The target is a polymerase beta nucleotidyltransferase domain-containing protein from Roseobacteraceae.

Target sequence: MTRFEVLLEQRRQLHLKAAMAAWQTIHAQLASKGIEHELFGSLAKGDFREHSDIDLMILGKLTWEERAMVRRIAEDTASNAQVALDLFFAEDFNEKKILALLEH

Starting antibody Fv, with heavy (HC) and light (LC) chains each numbered sequentially: VH: EVQLVESGGGLVQPGGSLRLSCAASGLILSFYSMSWVRQAPGKGLEWVSVFGVNDKKSNADSVKGRFTISRDNSKNTLYLQMNSLRAEDTAVYYCARRRYRGSFDVWGQGTTVTVSS VL: DIQMTQSPSSLSASVGDRVTITCRASQSIDIYVNWYQQKPGKAPKLLIYAADYRASGVPSRFSGSGSGTDFTLTISSLQPEDFAIYYCQESGESSYRTTFGPGTKVDIK

Predicted complex (target, then binder):
Amino acid sequence: MTRFEVLLEQRRQLHLKAAMAAWQTIHAQLASKGIEHELFGSLAKGDFREHSDIDLMILGKLTWEERAMVRRIAEDTASNAQVALDLFFAEDFNEKKILALLEH
Amino acid sequence: EVQLVESGGGLVQPGGSLRLSCAASGLILSFYSMSWVRQAPGKGLEWVSVFGVNDKKSNADSVKGRFTISRDNSKNTLYLQMNSLRAEDTAVYYCARRRYRGSFDVWGQGTTVTVSS
Amino acid sequence: DIQMTQSPSSLSASVGDRVTITCRASQSIDIYVNWYQQKPGKAPKLLIYAADYRASGVPSRFSGSGSGTDFTLTISSLQPEDFAIYYCQESGESSYRTTFGPGTKVDIK
């Protein structure tokens, strides 16, 4: 393995560690508030790369206050970890779109 | 690849206890809702318990108060503590990943529990 | 408290036949039905979810349909590897509770 390849793998592992920590923080706070959610995309599948996002689907119907709270928790945590976040609310999509997103 | 492996089954007398384990590889259990599903000899499938991704737990009425689902994230392992066992609890116990809309898309091969005097 | 029934309880069919299995819920469950295949000594395998969405890797000869209380699994051209027991399952998203049907055995004729 070249020196360049070693450095790229180290950066990927650091990014993965940051993403896992961010997700665990988001998960703990959402779970404590009874907010159902599902992780998908590359983090969930185990092929997370240096520039990958956390992909998070929020399930169920939420009040405006709950949506704002969820957005603050998830976005602030991801920003503090310097990890990109894609946040989706299932209530905004039809069933076929939700199924397609969660498969990818 | 993705694999769920159940263990901890065996022969136990009525009123006894047993703890089942489900070790996961190729997936992180805390990302998903996970369930136990059982199948008595020659019978159909019966849902037993779920550990939801929001840490909410639920049990089938047939096992309520006797079975407890739990998860150890550091070991990537799901557990089913079975107490006050009865003959009707005799079954193969499967661990399964629950997806959106409650489908089970990944299953272990099961572990057998026999409750007999 | 939703009960699921399946019809028929068993059937015999030849390779190449069109096979239809039905599942009925005791009350409306919208589209929240899944279908599984189980071969002897093996764990169940997911075939169909959300009434008509085929799981990854499942051959196109398997299809599902229905909504409300009546649901159907169809195998358009039965293959030797399709002889198995088929289960339907209702699932409520918010309750996590779920019920399986009693199964339909598909045997070689």
């Amino acid at each position: 393995m070249t020196r360049f390849e070693v450095l790229l793998e180290q950066r990927r592992q650091l990014h993965l560690k940051a993403a896992m920590a961010a997700w665990q923080t988001i998960h703990a706070q959402l779970a404590s508030k009874g907010i159902e959610h599902e992780l998908f995309g590359s983090l969930a599948k185990g092929d997370f790369r240096e520039h990958s996002d956390i992909d998070l689907m929020i399930l169920g119907k939420l009040t405006w206050e709950e949506r704002a709270m969820v957005r603050r928790i998830a976005e602030d945590t991801a920003s503090n970890a310097q990890v990109a976040l894609d946040l989706f609310f299932a209530e905004d999509f039809n069933e076929k779109k939700i199924l397609a997103l969660l498969e990818h | 690849e993705v694999q769920l492996v159940e263990s901890g089954g065996g022969l136990v007398q009525p009123g006894g206890s047993l703890r089942l384990s489900c070790a996961a590889s190729g997936l992180i259990l805390s990302f998903y809702s996970m369930s136990w599903v059982r199948q008595a000899p020659g019978k159909g499938l019966e849902w037993v318990s779920v550990f939801g991704v929001n840490d909410k737990k639920s049990n089938a009425d047939s096992v309520k108060g006797r079975f407890t689902i739990s998860r150890d994230n550091s070991k990537n392992t799901l557990y089913l503590q079975m107490n006050s066992l009865r003959a009707e609890d005799t079954a193969v116990y499967y661990c399964a990943r629950r997806r959106y809309r409650g489908s089970f898309d990944v299953w272990g091969q099961g572990t057998t529990v026999t409750v007999s005097s | 408290d939703i009960q699921m029934t399946q019809s028929p309880s068993s059937l015999s069919a030849s390779v190449g036949d069109r096979v239809t299995i039905t599942c009925r819920a005791s009350q409306s469950i919208d589209i929240y039905v899944n279908w599984y295949q189980q071969k002897p000594g093996k764990a169940p395998k997911l075939l169909i979810y959300a009434a008509d969405y085929r799981a990854s890797g499942v051959p196109s000869r398997f299809s599902g349909s229905g909504s409300g209380t009546d649901f159907t699994l169809t195998i358009s051209s039965l293959q030797p590897e399709d002889f198995a027991i088929y289960y339907c399952q209702e699932s409520g998203e918010s309750s996590y509770r779920t019920t399986f049907g009693p199964g339909t055995k598909v045997d070689i004729k």

Nothing here is measured: all structures and effects on binding are predicted.

The first variant has leucine in place of HC Asn54, serine in place of HC Asp55 and phenylalanine in place of HC Tyr100. In CDR-H2, Asn54 lies against the target's Glu36, while Asp55 grazes its His27 and Ala31. Tyr100, in CDR-H3, packs against the target's Leu59, Glu95, Ile98, Leu99 and Leu102 and hydrogen-bonds to Glu95.

Predicted binding is impaired, so the starting design remains the template, the best design so far. Leu54 spreads over the target's Ala31 and Gly34 to Glu36, and Ser55 makes no lasting contact. Phe100 keeps the hydrophobic contacts and adds a backbone hydrogen bond to Glu38 but loses Glu95, so the missing hydroxyl may be part of the cost.

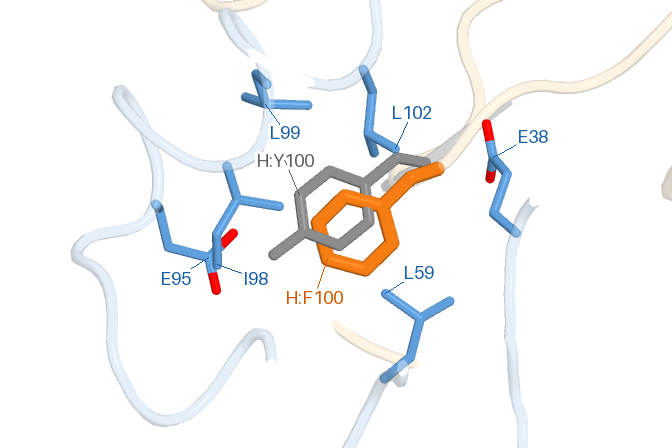
Phenylalanine (orange) in place of HC Tyr100 (gray), with the target's Glu38, Leu59, Glu95, Ile98, Leu99 and Leu102 in blue. Here and below, any dashes link polar atoms that lie close in one sampled model; the description keeps to bonds found in a majority of the models.

Next come valine in place of HC Tyr32, histidine in place of HC Tyr100 and phenylalanine in place of LC Tyr96. Tyr32, in CDR-H1, hydrogen-bonds to the target's Ala44 backbone, and Tyr96, in CDR-L3, to its Glu36.

The combination is predicted to be strongly unfavorable for binding. The antibody shifts, both hydrogen bonds disappear, and HC Arg99 trades its salt bridge with the target's Glu38 for one with Glu103. His100 bonds to Glu38 but retains only Leu102 of the hydrophobic patch, probably being too small and polar to cover it.

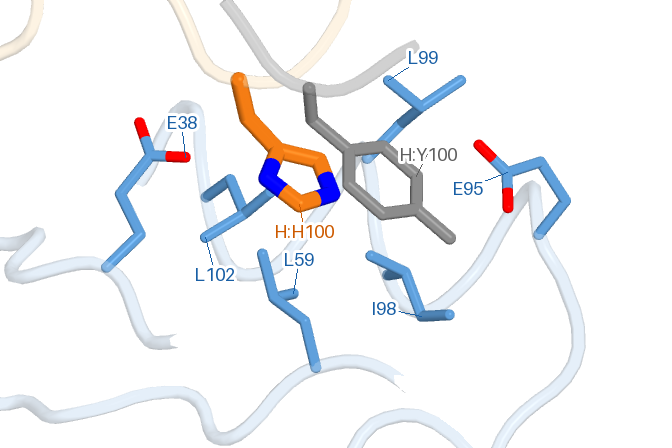
Histidine in place of HC Tyr100, with the target's Glu38, Glu95 and Leu102.

On the light chain, phenylalanine goes in place of LC Tyr49, glycine in place of LC Ala50 and asparagine in place of LC Ser94. The framework residue Tyr49 rests on the target's Leu99 and hydrogen-bonds to Glu103; Ala50 skims Leu99, and Ser94 has no stable partner.

Predicted binding goes down against the template. Gly50 and Asn94 change little in their contacts, while Phe49 still meets Leu99 and Glu103 but cannot form the hydrogen bond. That loss plausibly contributes, and new light-chain contacts with the target's Lys96 do not compensate.

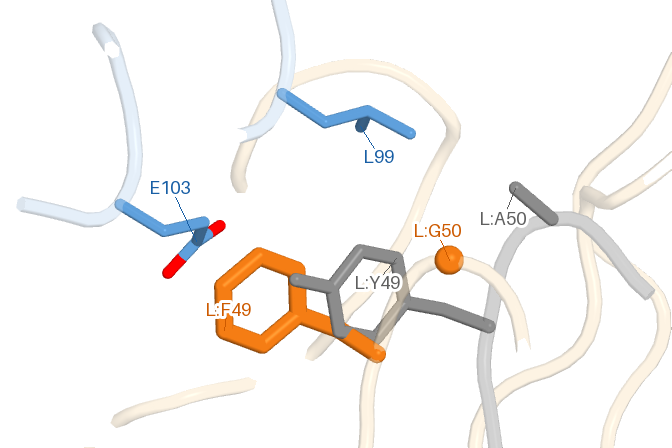
Phenylalanine in place of LC Tyr49 and glycine in place of LC Ala50, beside the target's Leu99 and Glu103.

Another variant pairs threonine in place of HC Tyr32, the partner of the target's Ala44, with valine in place of LC Tyr53, a CDR-L2 residue lying on the target's Leu99.

According to the structural model, the pair decreases binding. Neither new residue holds a contact, and HC Phe31 loses the target's Met20 and Ala44. These short, branched side chains probably cannot span the gaps that the rings bridge.

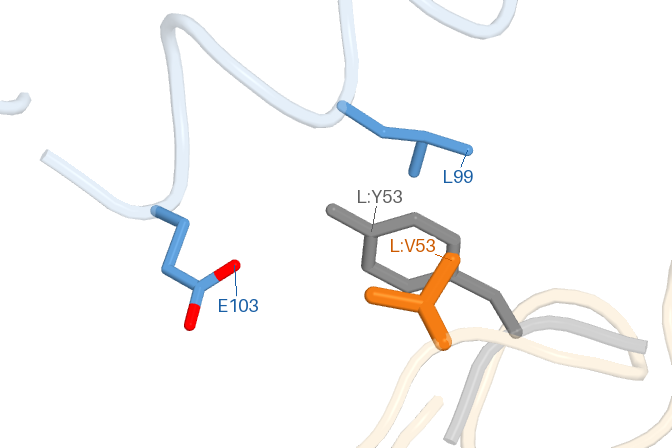
Valine in place of LC Tyr53, near the target's Leu99 and Glu103.

Histidine in place of HC Tyr100, on the hydrophobic patch, now comes with isoleucine in place of LC Glu93, which only brushes the target's Glu36.

This variant is predicted to bind far more loosely. No reliable pose emerges, so contacts cannot explain the result, though suspicion falls on His100, shared with the earlier large loss.

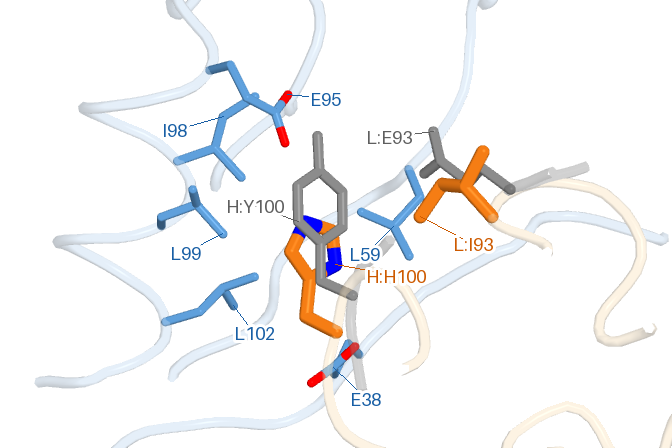
Histidine in place of HC Tyr100 and isoleucine in place of LC Glu93, with the target's Glu38, Glu95 and Leu102.

Then we have isoleucine in place of HC Phe31, phenylalanine in place of HC Tyr32 and glutamate in place of LC Ser94. Phe31 sits against the target's Met20, Trp23, Leu39 and Ala44, Tyr32 bonds to Ala44, and Ser94 is free.

Against the template, this set likely loses on predicted binding. Ile31 exchanges Ala44 for Leu43, Phe32 touches Ala44 without a hydrogen bond, and Glu94 finds no partner. Isoleucine may offer this nonpolar surface less than a broad ring does, but its effect is not isolated.

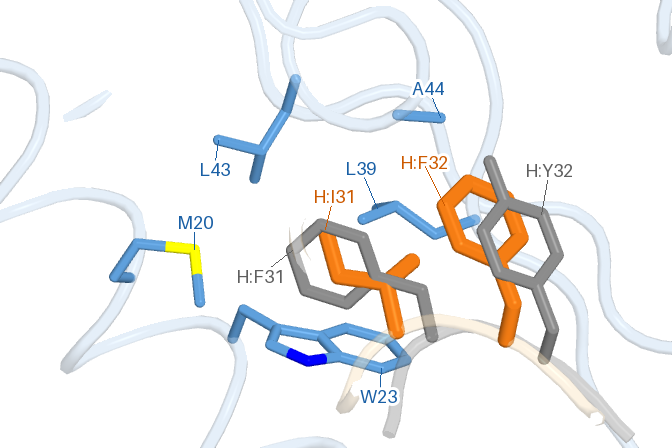
Isoleucine in place of HC Phe31 and phenylalanine in place of HC Tyr32, with the target's Met20, Trp23, Leu39, Leu43 and Ala44.

The following variant carries tryptophan in place of HC Phe31, threonine in place of HC Asn54 and histidine in place of LC Tyr32. Phe31 covers the surface around the target's Trp23, Asn54 touches just Glu36, and LC Tyr32, in CDR-L1, has no regular contact.

Predicted binding is improved, and all three mutations enter the template. Trp31 keeps Met20, Trp23 and Leu39 and hydrogen-bonds to the target's Gln24. Thr54 fits against Ala31, Gly34, Ile35 and Glu36 and hydrogen-bonds to Glu36, while His32 merely grazes Glu95. Both heavy-chain residues combine packing with a polar bond, a likely source of the gain.

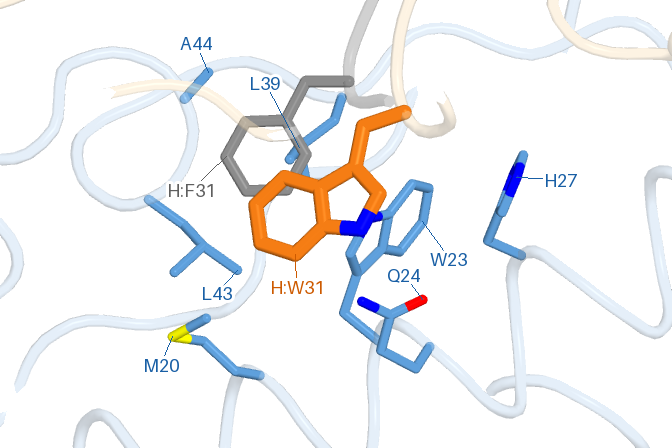
Tryptophan in place of HC Phe31, among the target's Met20, Trp23, Gln24 and Leu39.

Staying in CDR-H1, leucine goes in place of HC Ile28, which skims the target's Met20, and serine in place of HC Trp31, which covers Met20, Trp23 and Leu39.

These mutations are computed to be unfavorable for binding. Leu28 settles onto Met20, but Ser31 reaches only Trp23 and Leu39, and the Gln24 bond is gone. Serine presumably buries too little of this surface.

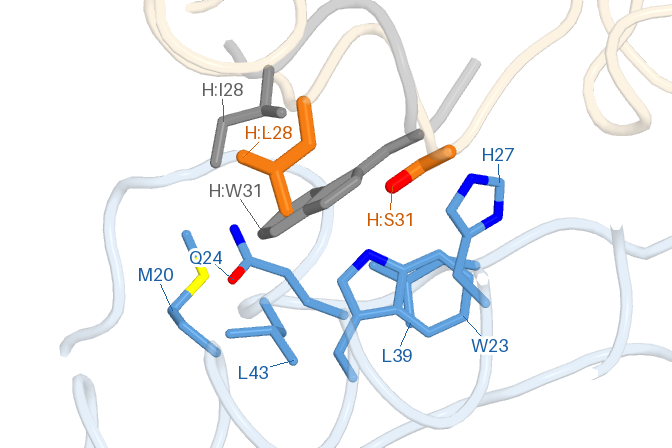
Serine in place of HC Trp31 and leucine in place of HC Ile28, with the target's Met20, Trp23, Gln24 and Leu39.

Now phenylalanine goes in place of HC Thr54, proline in place of HC Lys56 and arginine in place of LC Tyr49. Thr54 holds the target's Gly34 to Glu36 loop, Lys56 brushes Glu36, and Tyr49 meets Leu99 and Glu103.

Modelled binding is down relative to the template. Arg49 keeps Leu99 and forms a salt bridge with Glu103, but Pro56 is out of contact and Phe54 touches only Ala31. The ring may be too bulky to nestle against the loop, and it cannot hydrogen-bond to Glu36.

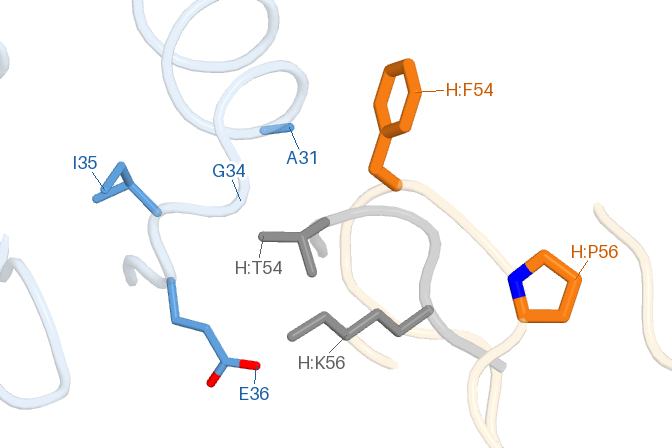
Phenylalanine in place of HC Thr54 and proline in place of HC Lys56, near the target's Ala31, Gly34, Ile35 and Glu36.

The next pair is lysine in place of HC Arg99 and aspartate in place of LC Tyr96. Arg99 packs against the target's Glu38, forms a salt bridge with it and bonds to the Leu39 backbone; Tyr96 bonds to Glu36.

In the structural model, the pair increases binding, and both mutations are carried forward. Lys99 retains only the salt bridge, and Asp96 has no lasting contact. The contacts do not explain this gain, and neither mutation can be credited alone.

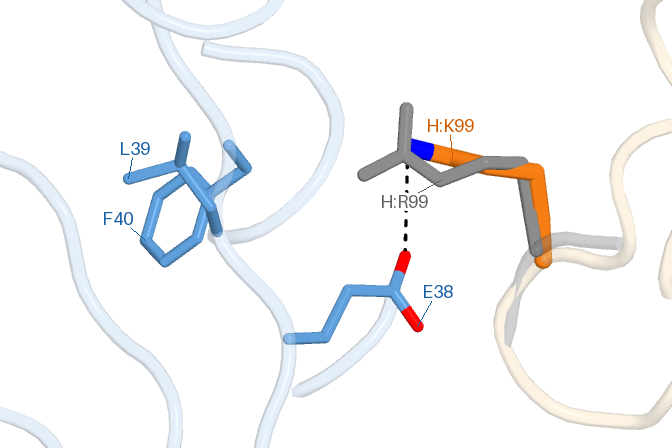
Lysine in place of HC Arg99, with the target's Glu38, Leu39 and Phe40.

Methionine in place of HC Val53, which rests on the target's His37, is combined with phenylalanine in place of LC Ile31, which grazes Glu95 and Leu99.

The variant is expected to bind more loosely. Met53 keeps His37 and Phe31 packs against Glu95 and Lys96, but HC Thr54 loses the target's Ile35 and LC Tyr53 loses Leu99. The larger side chains may nudge their neighbors out of position.

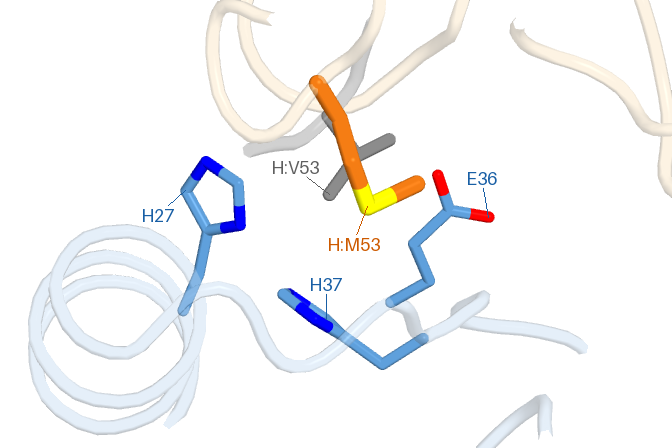
Methionine in place of HC Val53, with the target's His27, Glu36 and His37.

Back in CDR-H1, aspartate goes in place of HC Ser30 and phenylalanine in place of HC Tyr32. Ser30 bonds through its backbone to the target's His27, and Tyr32 by now only skims Leu39 and Ala44.

This pair likely wins on predicted binding and joins the template. Asp30 keeps the backbone bond and adds a side-chain bond to His27, while Phe32 packs against Ala44. Phe32 appeared earlier in a losing variant, but here the tyrosine has no hydrogen bond left to give up, which may make the exchange cheaper.

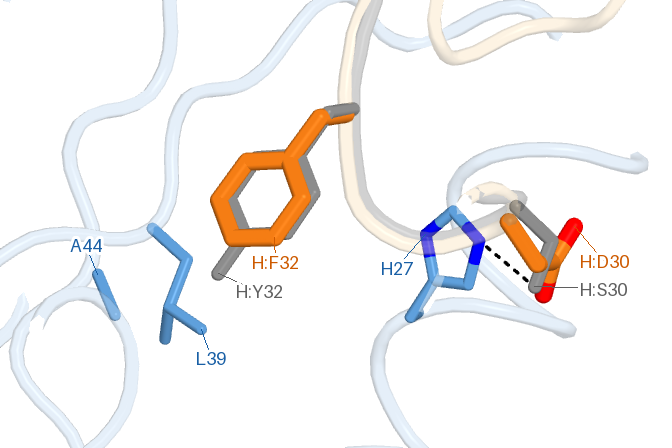
Aspartate in place of HC Ser30 and phenylalanine in place of HC Tyr32, with the target's His27, Leu39 and Ala44.

In CDR-H3, arginine goes in place of HC Lys99, the salt-bridge partner of the target's Glu38, and leucine in place of HC Tyr100. The tyrosine still covers its patch and bonds to Glu95, with its backbone bonded to Glu38.

Computed binding is impaired. Arg99 regains its earlier contacts, but Leu100 packs only against Leu59 and Leu102, giving up Glu95, Ile98 and Leu99. Hydrophobicity without the ring's reach seems insufficient.

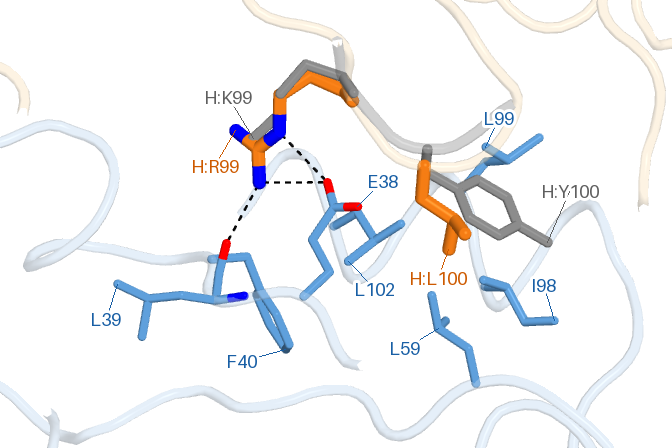
Leucine in place of HC Tyr100 and arginine in place of HC Lys99, with the target's Glu38, Leu59, Ile98, Leu99 and Leu102.

The same positions, facing the target's Glu38 and the hydrophobic patch, next take histidine in place of HC Lys99 and phenylalanine in place of HC Tyr100.

This is predicted to be highly unfavorable for binding. His99 hydrogen-bonds to Glu38 and the Leu39 backbone but, being mostly uncharged, forms no salt bridge. Phe100 keeps only its backbone bond to Glu38. Since it packed well in the first variant, His99 may be unseating the loop.

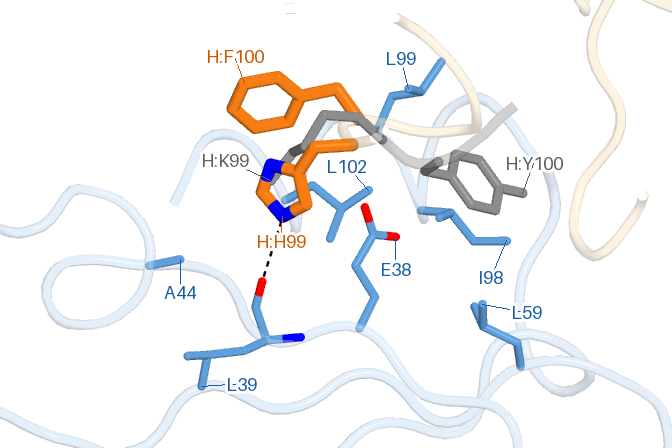
Phenylalanine in place of HC Tyr100 and histidine in place of HC Lys99, with the target's Glu38, Leu39, Leu59 and Leu102.

Histidine in place of HC Lys99 is also tried with leucine in place of HC Tyr100, again altering the residues on the target's Glu38 and its hydrophobic patch.

Predicted binding is far down against the template. His99 makes no salt bridge, and Leu100 leaves the patch, where HC Arg101 now lies. The milder loss with Arg99 and Leu100 differs only at position 99, which suggests that a long, positive side chain matters there.

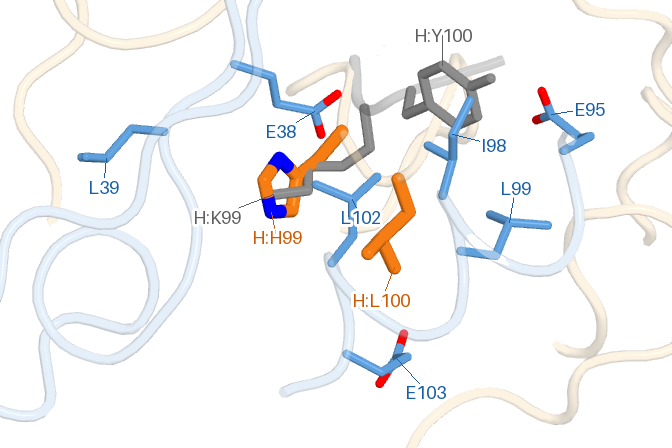
Leucine in place of HC Tyr100 and histidine in place of HC Lys99, with the target's Glu38, Ile98, Leu99 and Leu102.

A further variant has phenylalanine in place of HC Trp31, which lies on the target's Met20, Trp23 and Leu39, and arginine in place of HC Lys99, opposite Glu38.

The model indicates that restoring these starting residues decreases binding. Arg99 keeps the salt bridge and adds the Leu39 bond, while Phe31 contacts Trp23, Gln24 and His27 and loses Met20 and Leu39. The smaller ring may be responsible, although arginine could share the cost.

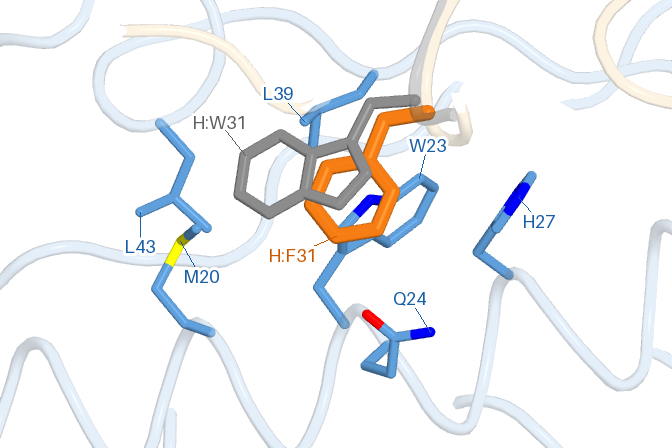
Phenylalanine in place of HC Trp31, with the target's Met20, Trp23, Gln24, His27 and Leu39.

Serine in place of HC Val53 and isoleucine in place of HC Thr54 accompany histidine in place of HC Tyr100. The outgoing residues cover, respectively, the target's His37, the loop around Glu36 and the hydrophobic patch.

This variant is predicted to bind much more loosely. Ser53 hardly reaches His37, Ile54 loses Ile35 and the Glu36 hydrogen bond, and His100 packs only against Leu102. HC Lys99 also loses its salt bridge, so the damage is probably spread over both heavy-chain loops.

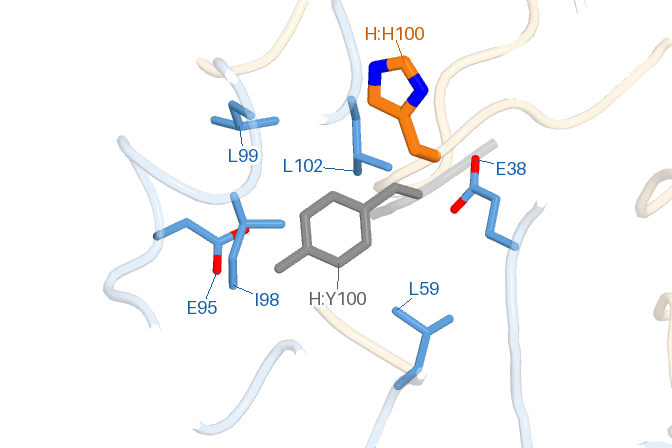
Histidine in place of HC Tyr100, with the target's Glu38, Leu59, Glu95 and Leu102.

Isoleucine then goes in place of both HC Asp30 and HC Trp31, with tyrosine in place of HC Arg101. Asp30 bonds to the target's His27, Trp31 covers the Trp23 surface, and Arg101 forms a salt bridge with Glu95.

Against the template, the set likely loses heavily on predicted binding. There is no trustworthy pose to read, but removing a side-chain hydrogen bond, a large ring and a charge pair together could well account for it.

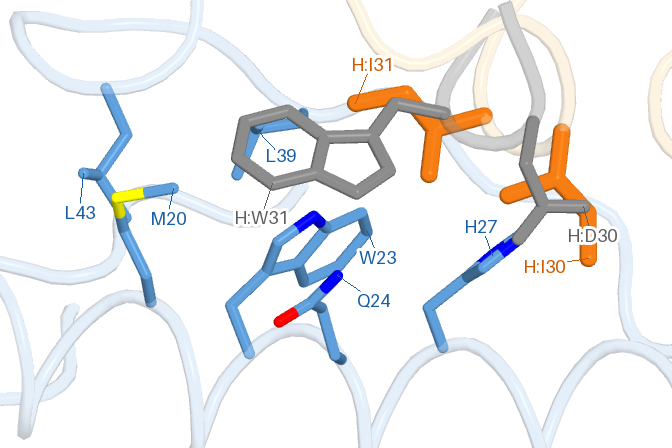
Isoleucine in place of HC Trp31 and HC Asp30, laid onto the template's pose near the target's Met20, Trp23, His27 and Leu39.

The best design overall is the variant that introduced HC Asp30 and Phe32, which also carries HC Trp31, Thr54 and Lys99 and LC His32 and Asp96. It is predicted to bind far better than the start, with a confidently modelled interface.

Final sequence: VH: EVQLVESGGGLVQPGGSLRLSCAASGLILDWFSMSWVRQAPGKGLEWVSVFGVTDKKSNADSVKGRFTISRDNSKNTLYLQMNSLRAEDTAVYYCARRKYRGSFDVWGQGTTVTVSS VL: DIQMTQSPSSLSASVGDRVTITCRASQSIDIHVNWYQQKPGKAPKLLIYAADYRASGVPSRFSGSGSGTDFTLTISSLQPEDFAIYYCQESGESSDRTTFGPGTKVDIK

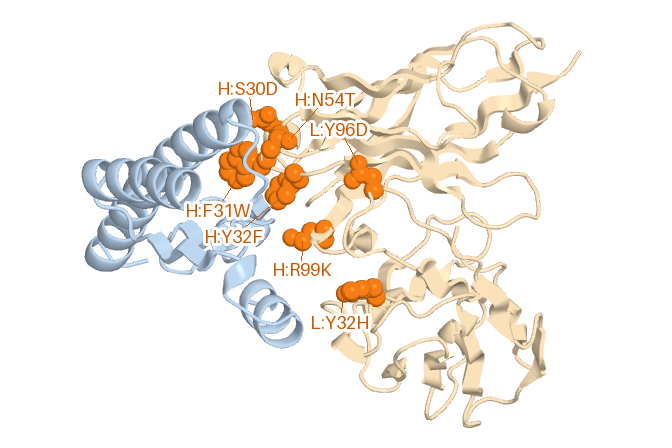
The final complex, with the target pale blue, the antibody pale orange and side chains that differ from the start as orange spheres.

Because mutations always came in groups, preferences at single positions are inferences. The predictions favor tyrosine at HC 100, covering the target's Leu59, Ile98, Leu99 and Leu102 while bonding to Glu95. Positive residues flank it, HC Lys99 for Glu38 and HC Arg101 for Glu95. In CDR-H1 they favor tryptophan at HC 31 over the target's Met20, Trp23 and Leu39, aspartate at HC 30 for His27, and phenylalanine at HC 32 against Ala44. CDR-H2 does best with compact residues, HC Val53 on the target's His37 and HC Thr54 bonded to Glu36. LC Tyr49, Ala50 and Tyr53 cover the target's Leu99, with Tyr49 also bonding to Glu103.

The predictions argue against histidine at HC 99 or 100, shrinking the rings at HC 31, 32 and 100, and adding bulk at HC 53 or 54. Extra contacts alone do not ensure better predicted binding; this target appears to reward broad aromatic packing with hydrogen bonds and salt bridges around its edges.